Mutating a minibinder against a Pontibacterium histidine phosphatase family protein

Target sequence, possibly a single domain of the protein: MRTLTLDLLRHGETKAQGIYQGVTDVPLSVTGQKQMERAVSRSIGWQKVLYSPLQRCAQSAIKVAAQYGLSCAEVAWLQEYDFGDWDGRTLSEVYSEQPERVDAFWRDPAHNTPPGGESIKALQQRVLSGRDGLLNDSDDHLLLVTHGGVIRTLIADCLKIDPARWSHIRLDHAHFTRLRFYCDQTQIWPELVTCNVAQLPSQAL

Starting binder, 75 residues: SSEEELAKELRKKGFSEKETKLIVSFQKNYKAIMKYSFEELADIVKEYIPDEEQARKIVLVIILGALEKNVEEFS

In silico complex, binder last:
């Protein structure tokens, strides 16, 4: 029996507003950098830091790893949802051009994909496959610096939440969600330990 | 931002007190807004703001505000 604890840290506020920020590589704002510094102001016993390749995650992850002497690795499956042709464009511009597609995506994301974008099923497949790969490693407590879409994918798998209800999960900038996985060779038992907290307690909850 | 901050921004853009209160009221339910089409929201808003052009302007503000929050929270 192995227990894996994942501390999922959503990146801080970014410099861009009112655009689709999937794979568009927007940096953290000054406020976002300070949010991340406060969130990781003390070590929680992490053994390694994994992070999205996008700079809004990578910037802070590399600093945290250096601050606490941890190994770190850039991990592709932690990258945000790819909004395809919408990525990097303003919300008003896309809505003006494709109002029915925008409405359909947000109403039923499981069956509607932005043009040229990633399906929700594809997001689920890469995130869950990557998480399952961590269960084969020897580390028991990891910090993952990532995005709202990835964190929602992981929570939703634990609780069997339909994609249309993922927006019902509030995840603030630079907040933590802790998931725990109890596993043997054949089964995984997930636990949502805490969700959307500004700071993790020094003791496990 | 807070409801008060949004109200200030809307008044700076020239929306009336009544129009501002309506927009803020819809923004409290931004997660649900995305299940409505533009025309469905316009029909609802016209019950409060009879001028067609102004009602449609208000609907656009409501939808874009809801999109911004949902996209920010999603990503």
């Amino acid at each position: 029996m192995r227990t894996l604890t994942l501390d999922l840290l959503r990146h801080g506020e970014t410099k861009a507003q009112g655009i689709y920020q999937g794979v568009t590589d927007v940096p953290l704002s000054v406020t976002g950098q300070k949010q991340m510094e406060r969130a990781v102001s003390r070590s929680i016993g992490w053994q390694k830091v994994l992070y999205s390749p996008l700079q809004r995650c990578a910037q802070s992850a590399i600093k945290v790893a250096a601050q606490y002497g941890l190994s770190c690795a850039e991990v592709a499956w932690l990258q945000e949802y790819d909004f395809g042709d919408w990525d990097g464009r303003t919300l008003s511009e896309v809505y003006s051009e494709q109002p029915e597609r925008v409405d359909a995506f947000w109403r039923d994301p499981a069956h509607n994909t932005p043009p040229g974008g990633e399906s929700i099923k594809a997001l689920q497949q890469r995130v869950l496959s990557g998480r399952d790969g961590l269960l084969n490693d020897s580390d028991d407590h990891l910090l993952l610096v990532t995005h709202g879409g990835v964190i929602r994918t992981l929570i939703a798998d634990c609780l069997k939440i339909d994609p249309a209800r993922w927006s019902h999960i509030r995840l603030d900038h630079a907040h933590f969600t802790r998931l725990r996985f109890y596993c043997d060779q054949t089964q995984i038992w997930p636990e949502l330990v805490t969700c959307n907290v500004a700071q993790l307690p020094s003791q496990a909850l | 931002s807070s409801e008060e901050e949004l109200a200030k921004e809307l008044r700076k853009k020239g929306f009336s007190e009544k129009e501002t209160k309506l927009i803020v009221s819809f923004q409290k339910n931004y997660k649900a807004i995305m299940k409505y089409s533009f025309e469905e929201l316009a029909d609802i808003v016209k019950e409060y703001i009879p001028d067609e052009e102004q009602a449609r302007k208000i609907v656009l503000v409501i939808i874009l505000g809801a999109l911004e929050k949902n996209v920010e929270e999603f990503s």

The binder met the target mainly through its last helix. Binder L60, I63, L64 and L67 gathered around target Y95, while binder M34, L67, N70, V71 and F74 lay against target W106. At the end of the chain, binder residues 72 to 75 used their backbone to hydrogen bond with target R10, R152, G149 and G148.

All structures and binding effects described here were computed, not measured. Each round mutated the best binder so far, called the reference, and was compared with it.

Round 1. Binding to the target under Y36F/E68Q/N70Q was predicted to be impaired. The variant had no reliable pose, so its new contacts were unknown. In the reference, binder E68 rested on target L91, binder N70 rested on target W106, and binder Y36, in a loop, only grazed target D103. The mutations removed a hydroxyl, neutralized a charge and lengthened an amide side chain. Each looked mild, and their effects could not be separated. The starting binder remained the reference.

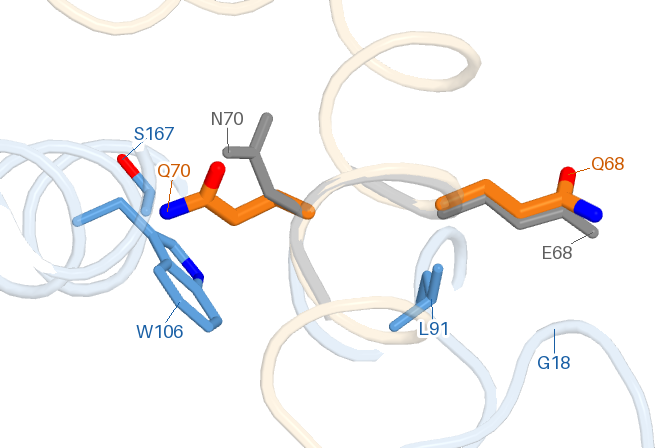
E68Q and N70Q with target G18, L91, W106 and S167; in the close-ups, old side chains are gray, new ones orange and target residues blue. Dashes in these pictures mark polar contacts in a single prediction; the text counts only contacts that most of the models share.

Round 2. The M34I/F38E/L64F change was predicted to hurt binding severely, and it was dropped. No trustworthy complex emerged. Binder M34, in helix 3, had leaned on target W106, and binder L64 on target S92 and Y95. A branched isoleucine and a bulky phenylalanine may have fitted these surfaces poorly. Binder F38, in helix 4, had only brushed target Y95 and D103, but glutamate there could have put like charges close together.

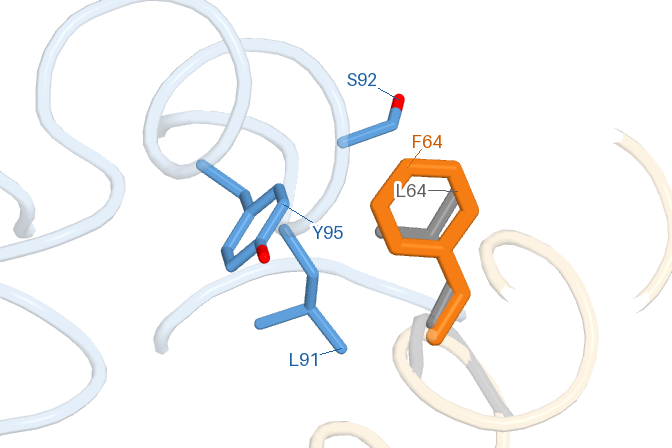
L64F with target L91, S92 and Y95.

Round 3. L67F/E72N/F74N, set against the reference, came out far weaker in the prediction and was discarded. It could not be placed on the target with confidence. Binder L67 had nestled among target L91, Y95, V102 and W106, and binder F74 among target Y81, F83 and W106. Enlarging the first and making the second small and polar plausibly spoiled both hydrophobic fits. Binder E72, which had touched target H173, was shortened too, so no single mutation could be blamed.

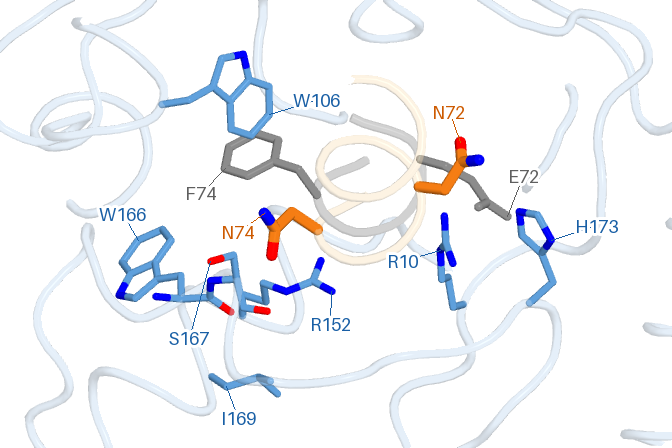
F74N and E72N, overlaid on the reference pose, with target R10, W106, R152 and H173 among the residues drawn.

Round 4. Modelled binding under L67E/E68R was badly impaired, and the reference stood. The pose was again too uncertain to read. Glutamate at binder position 67 would have faced the hydrophobic group around target Y95 and W106, and burying a charge without a partner is usually costly. That was a plausible cause, although the charge reversal at binder position 68, beside target L91, may have contributed.

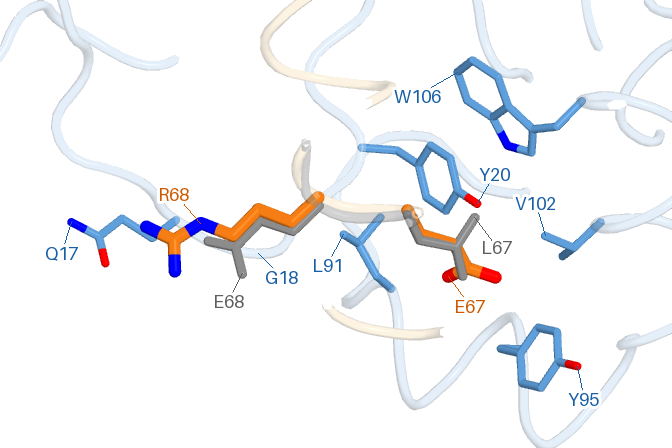
L67E and E68R, overlaid on the reference pose, with target G18, L91, Y95, V102 and W106 among the residues drawn.

Round 5. The E73D/S75T change was predicted to help binding greatly, and the variant became the reference. Binder D73 kept the backbone hydrogen bond that E73 had made to target R152, with its acid now on a shorter side chain. At the chain's end, binder T75 preserved serine's contact with target E80 and its backbone bond to target G148. It also reached target F83 and formed a backbone hydrogen bond to target H11. Threonine's extra methyl group may have filled space beside the aromatic ring, but neither mutation was tested alone.

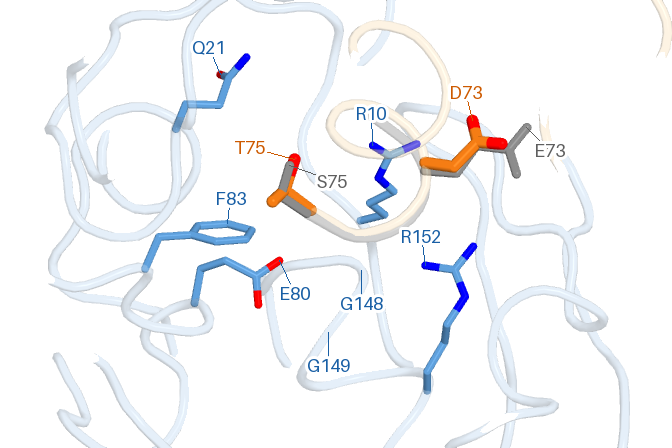
S75T and E73D with target R10, Q21, E80, F83, G148, G149 and R152.

Round 6. F38Y/E68N/F74R was computed to be far weaker than the reference and was not kept. It gave no dependable pose. Arginine replaced the binder ring that had sat among target Y81, F83 and W106, bringing a positive charge into an aromatic pocket near target R152. As in round 3, losing F74 was a likely cause, though not an isolated one. Binder E68 had been touching target G18 and L91, and binder F38 had been just within reach of target Y95.

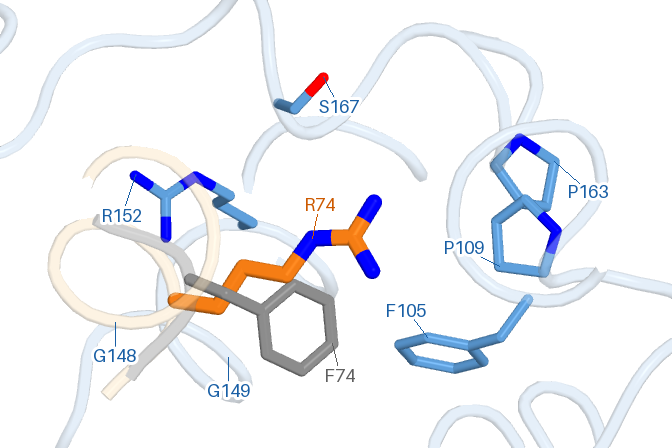
F74R with target F105, G148, G149 and R152 among the residues drawn.

Round 7. Binding under Q27L/K35N/E72Q was predicted to improve, and all three mutations were carried forward. The contacts did not explain the gain. Binder position 27, in helix 2, stayed clear of the target, and position 35, in helix 3, still only skimmed target R107. Binder Q72 kept glutamate's backbone bond to target R10 and its contact with target H173. Removing a lysine near R107 might have eased repulsion, and leucine might have steadied its helix, but both ideas were conjecture.

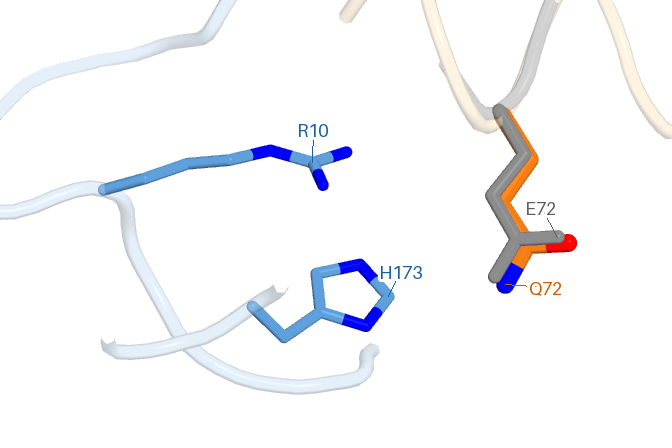
E72Q with target R10 and H173.

Round 8. The L64R change hurt predicted binding severely and was rejected. Leucine had covered target S92 and Y95. Arginine stayed against S92 and made a hydrogen bond to target S96, but left Y95. Elsewhere, binder N70 lost target W106, while binder L67 picked up target L91 and binder F74 settled against target G149. This single mutation suggested that an exposed hydrogen bond was a poor trade for a snug hydrophobic contact with the tyrosine ring.

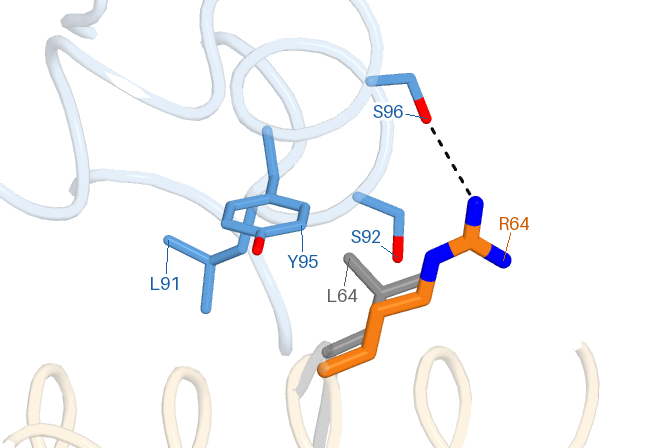
L64R with target L91, S92, Y95 and S96.

Round 9. Compared with the reference, F38L/V71A was expected to bind more weakly, so it was set aside. Binder V71 had spanned target Y20 and W106. The smaller alanine touched target L91 and W106 but no longer reached Y20, and binder L38 lost phenylalanine's faint contact with target Y95. Binder F74 gained target G149, while binder K31 came close to the like-charged target R152. Thinner packing and repulsion could both have mattered.

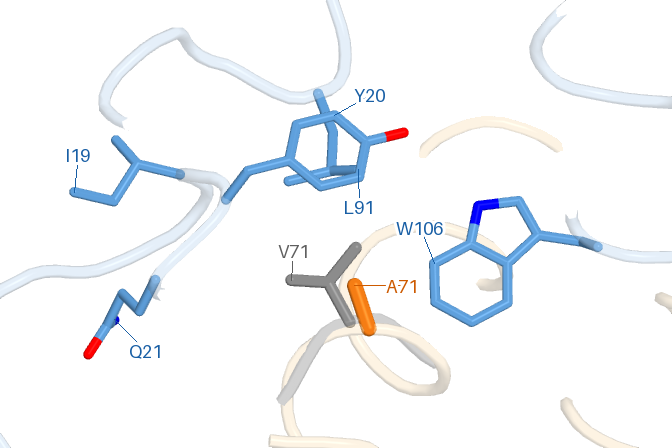
V71A with target I19, Y20, Q21, L91 and W106.

Round 10. Binding under V71I was impaired in the model, and valine stayed. Isoleucine kept target Y20 and W106 and added target L91, so the contacts alone did not account for the loss. Its extra carbon may have crowded the site. Taken with round 9, this hinted that valine was about the size the space allowed.

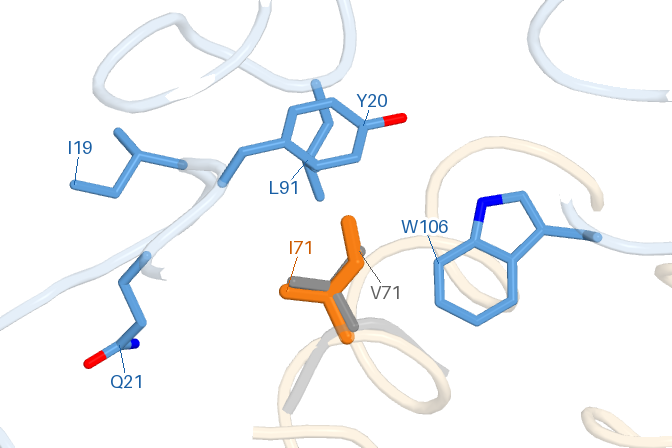
V71I with target I19, Y20, Q21, L91 and W106.

Round 11. The D73L change was computed to hurt binding and was not adopted. In this reference, binder D73 formed a salt bridge with target R152 as well as its backbone bond. Leucine kept that bond and lay against target R152 and S167, but could not pair with the charge. The backbone bond to target G149 shifted from binder F74 to L73. Binder L64 lost target Y95, and binder T75 lost target E80. New contacts from binder M34, F74 and T75 to target R107, I120 and R10, respectively, evidently did not compensate. The acid probably helped hold the end of the chain in position.

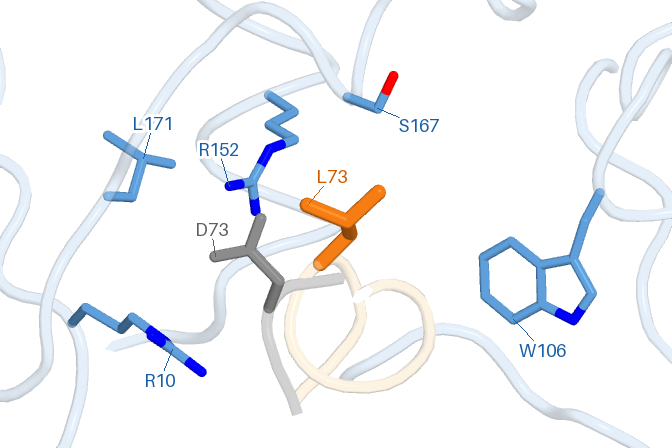
D73L with target R10, W106, R152, S167 and L171.

Round 12. E68H versus the reference was weaker by prediction, and glutamate was retained. Binder E68 had touched both target L91 and the loop residue G18, whereas histidine touched only L91. A flexible acid can accept a hydrogen bond from a loop backbone, which a shorter, stiffer ring may have been unable to reach. Earlier variants with glutamine, arginine or asparagine here fitted that reading, although each carried other mutations.

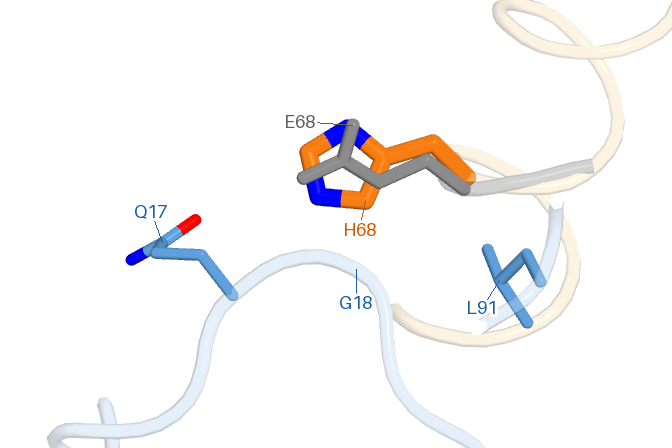
E68H with target Q17, G18 and L91.

Round 13. Predicted binding under N29D was improved, and this variant took over as the reference. Binder position 29 lay in a loop and made no lasting contact with the target before or after, so the interface offered no explanation. Aspartate might have stabilized the start of the following helix or acted through longer-range electrostatics.

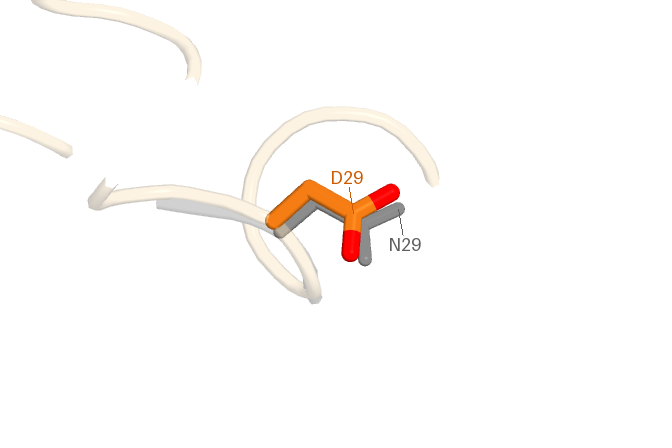
N29D, with no target residue near enough to draw.

Round 14. The E47K/I58V change was expected to hurt binding and was left behind. Neither binder position 47, in helix 4, nor position 58, in helix 5, held a contact with the target in either design. Any cause was presumably indirect, since reversing a charge or trimming a hydrophobic side chain can unsettle the fold that presents the binding helix.

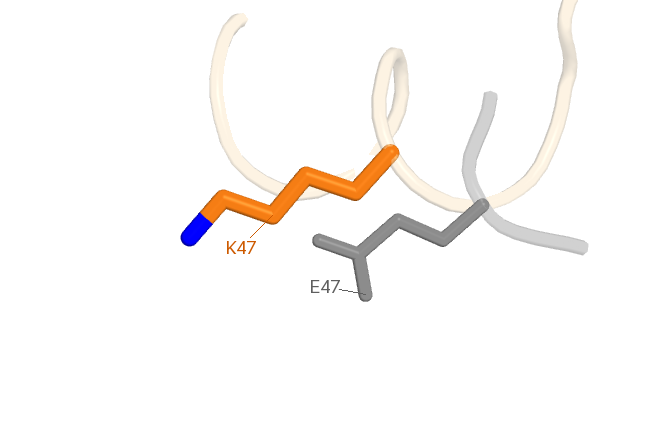
E47K, with no target residue near enough to draw.

Round 15. N70L/V71P/Q72E against the reference was modelled as far weaker and was abandoned. No credible pose was found. Binder N70 and V71 had both rested on target W106, with V71 also meeting target Y20. Proline lacks a backbone amide hydrogen and tends to break helices, so it may have displaced the residues that followed, including those bonded to target R10 and G149. Q72E merely restored a residue present in earlier, well-placed designs, and the effect of N70L could not be separated.

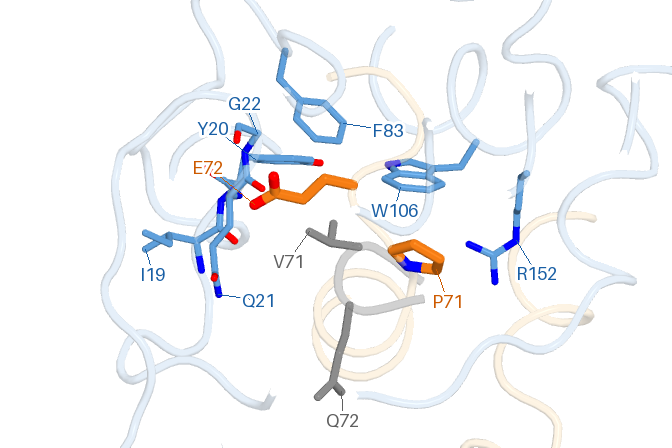
V71P and Q72E, overlaid on the reference pose, with target Y20, F83, W106 and R152 among the residues drawn.

Round 16. Binding under K13E/S25E was predicted to be essentially preserved, and the reference was left unchanged. Binder positions 13 and 25, in helices 1 and 2, stayed away from the target with either residue. Added negative charge was therefore not helpful in itself, which argued against net charge alone as the explanation for round 13.

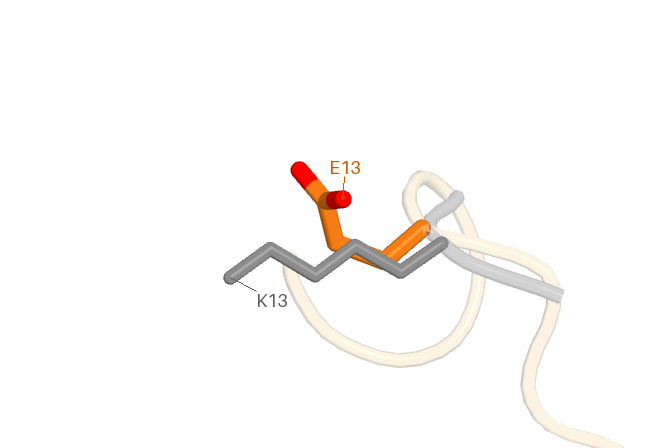
K13E, with no target residue near enough to draw.

The best design was the reference from round 13, carrying Q27L/N29D/K35N/E72Q/E73D/S75T. It was predicted to bind far better than the starting binder, and its interface was modelled with confidence.

Final binder: SSEEELAKELRKKGFSEKETKLIVSFLKDYKAIMNYSFEELADIVKEYIPDEEQARKIVLVIILGALEKNVQDFT

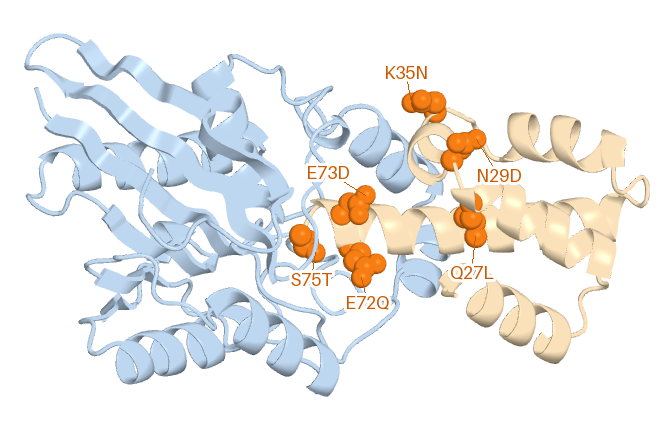
The whole final complex, with the target in pale blue, the binder in pale orange and side chains that differ from the start as orange spheres.

The predictions favored a last helix with closely fitted aliphatic side chains. Binder L64 and L67, supported by L60 and I63, covered target Y95, and binder V71 fitted between target Y20 and W106. Binder M34 and N70 flanked W106, while the ring of binder F74 sat among target Y81, F83, F105 and W106. Single mutations directly supported leucine over arginine at position 64 and valine over isoleucine at 71. The case for L67 and F74 rested on their contacts and on combined mutations.

Around that core, the predictions favored particular polar residues. Binder E68 hydrogen bonded to the backbone of target G18 in the final model, as binder K31 did to that of target S167. Aspartate at 73, near target R152, and threonine at 75, against target E80 and F83, were favored as a pair. Binder residues 72 to 75 also supplied backbone bonds to target R10, R152, G149, H11 and G148. Away from the interface, aspartate was preferred to asparagine at binder position 29.

The predictions argued against charges on the hydrophobic face, extra bulk where the fit was already close, loss of the ring at 74 and proline near the end of the helix. New contacts were no guarantee of better modelled binding, particularly when they came at the expense of covering target Y95.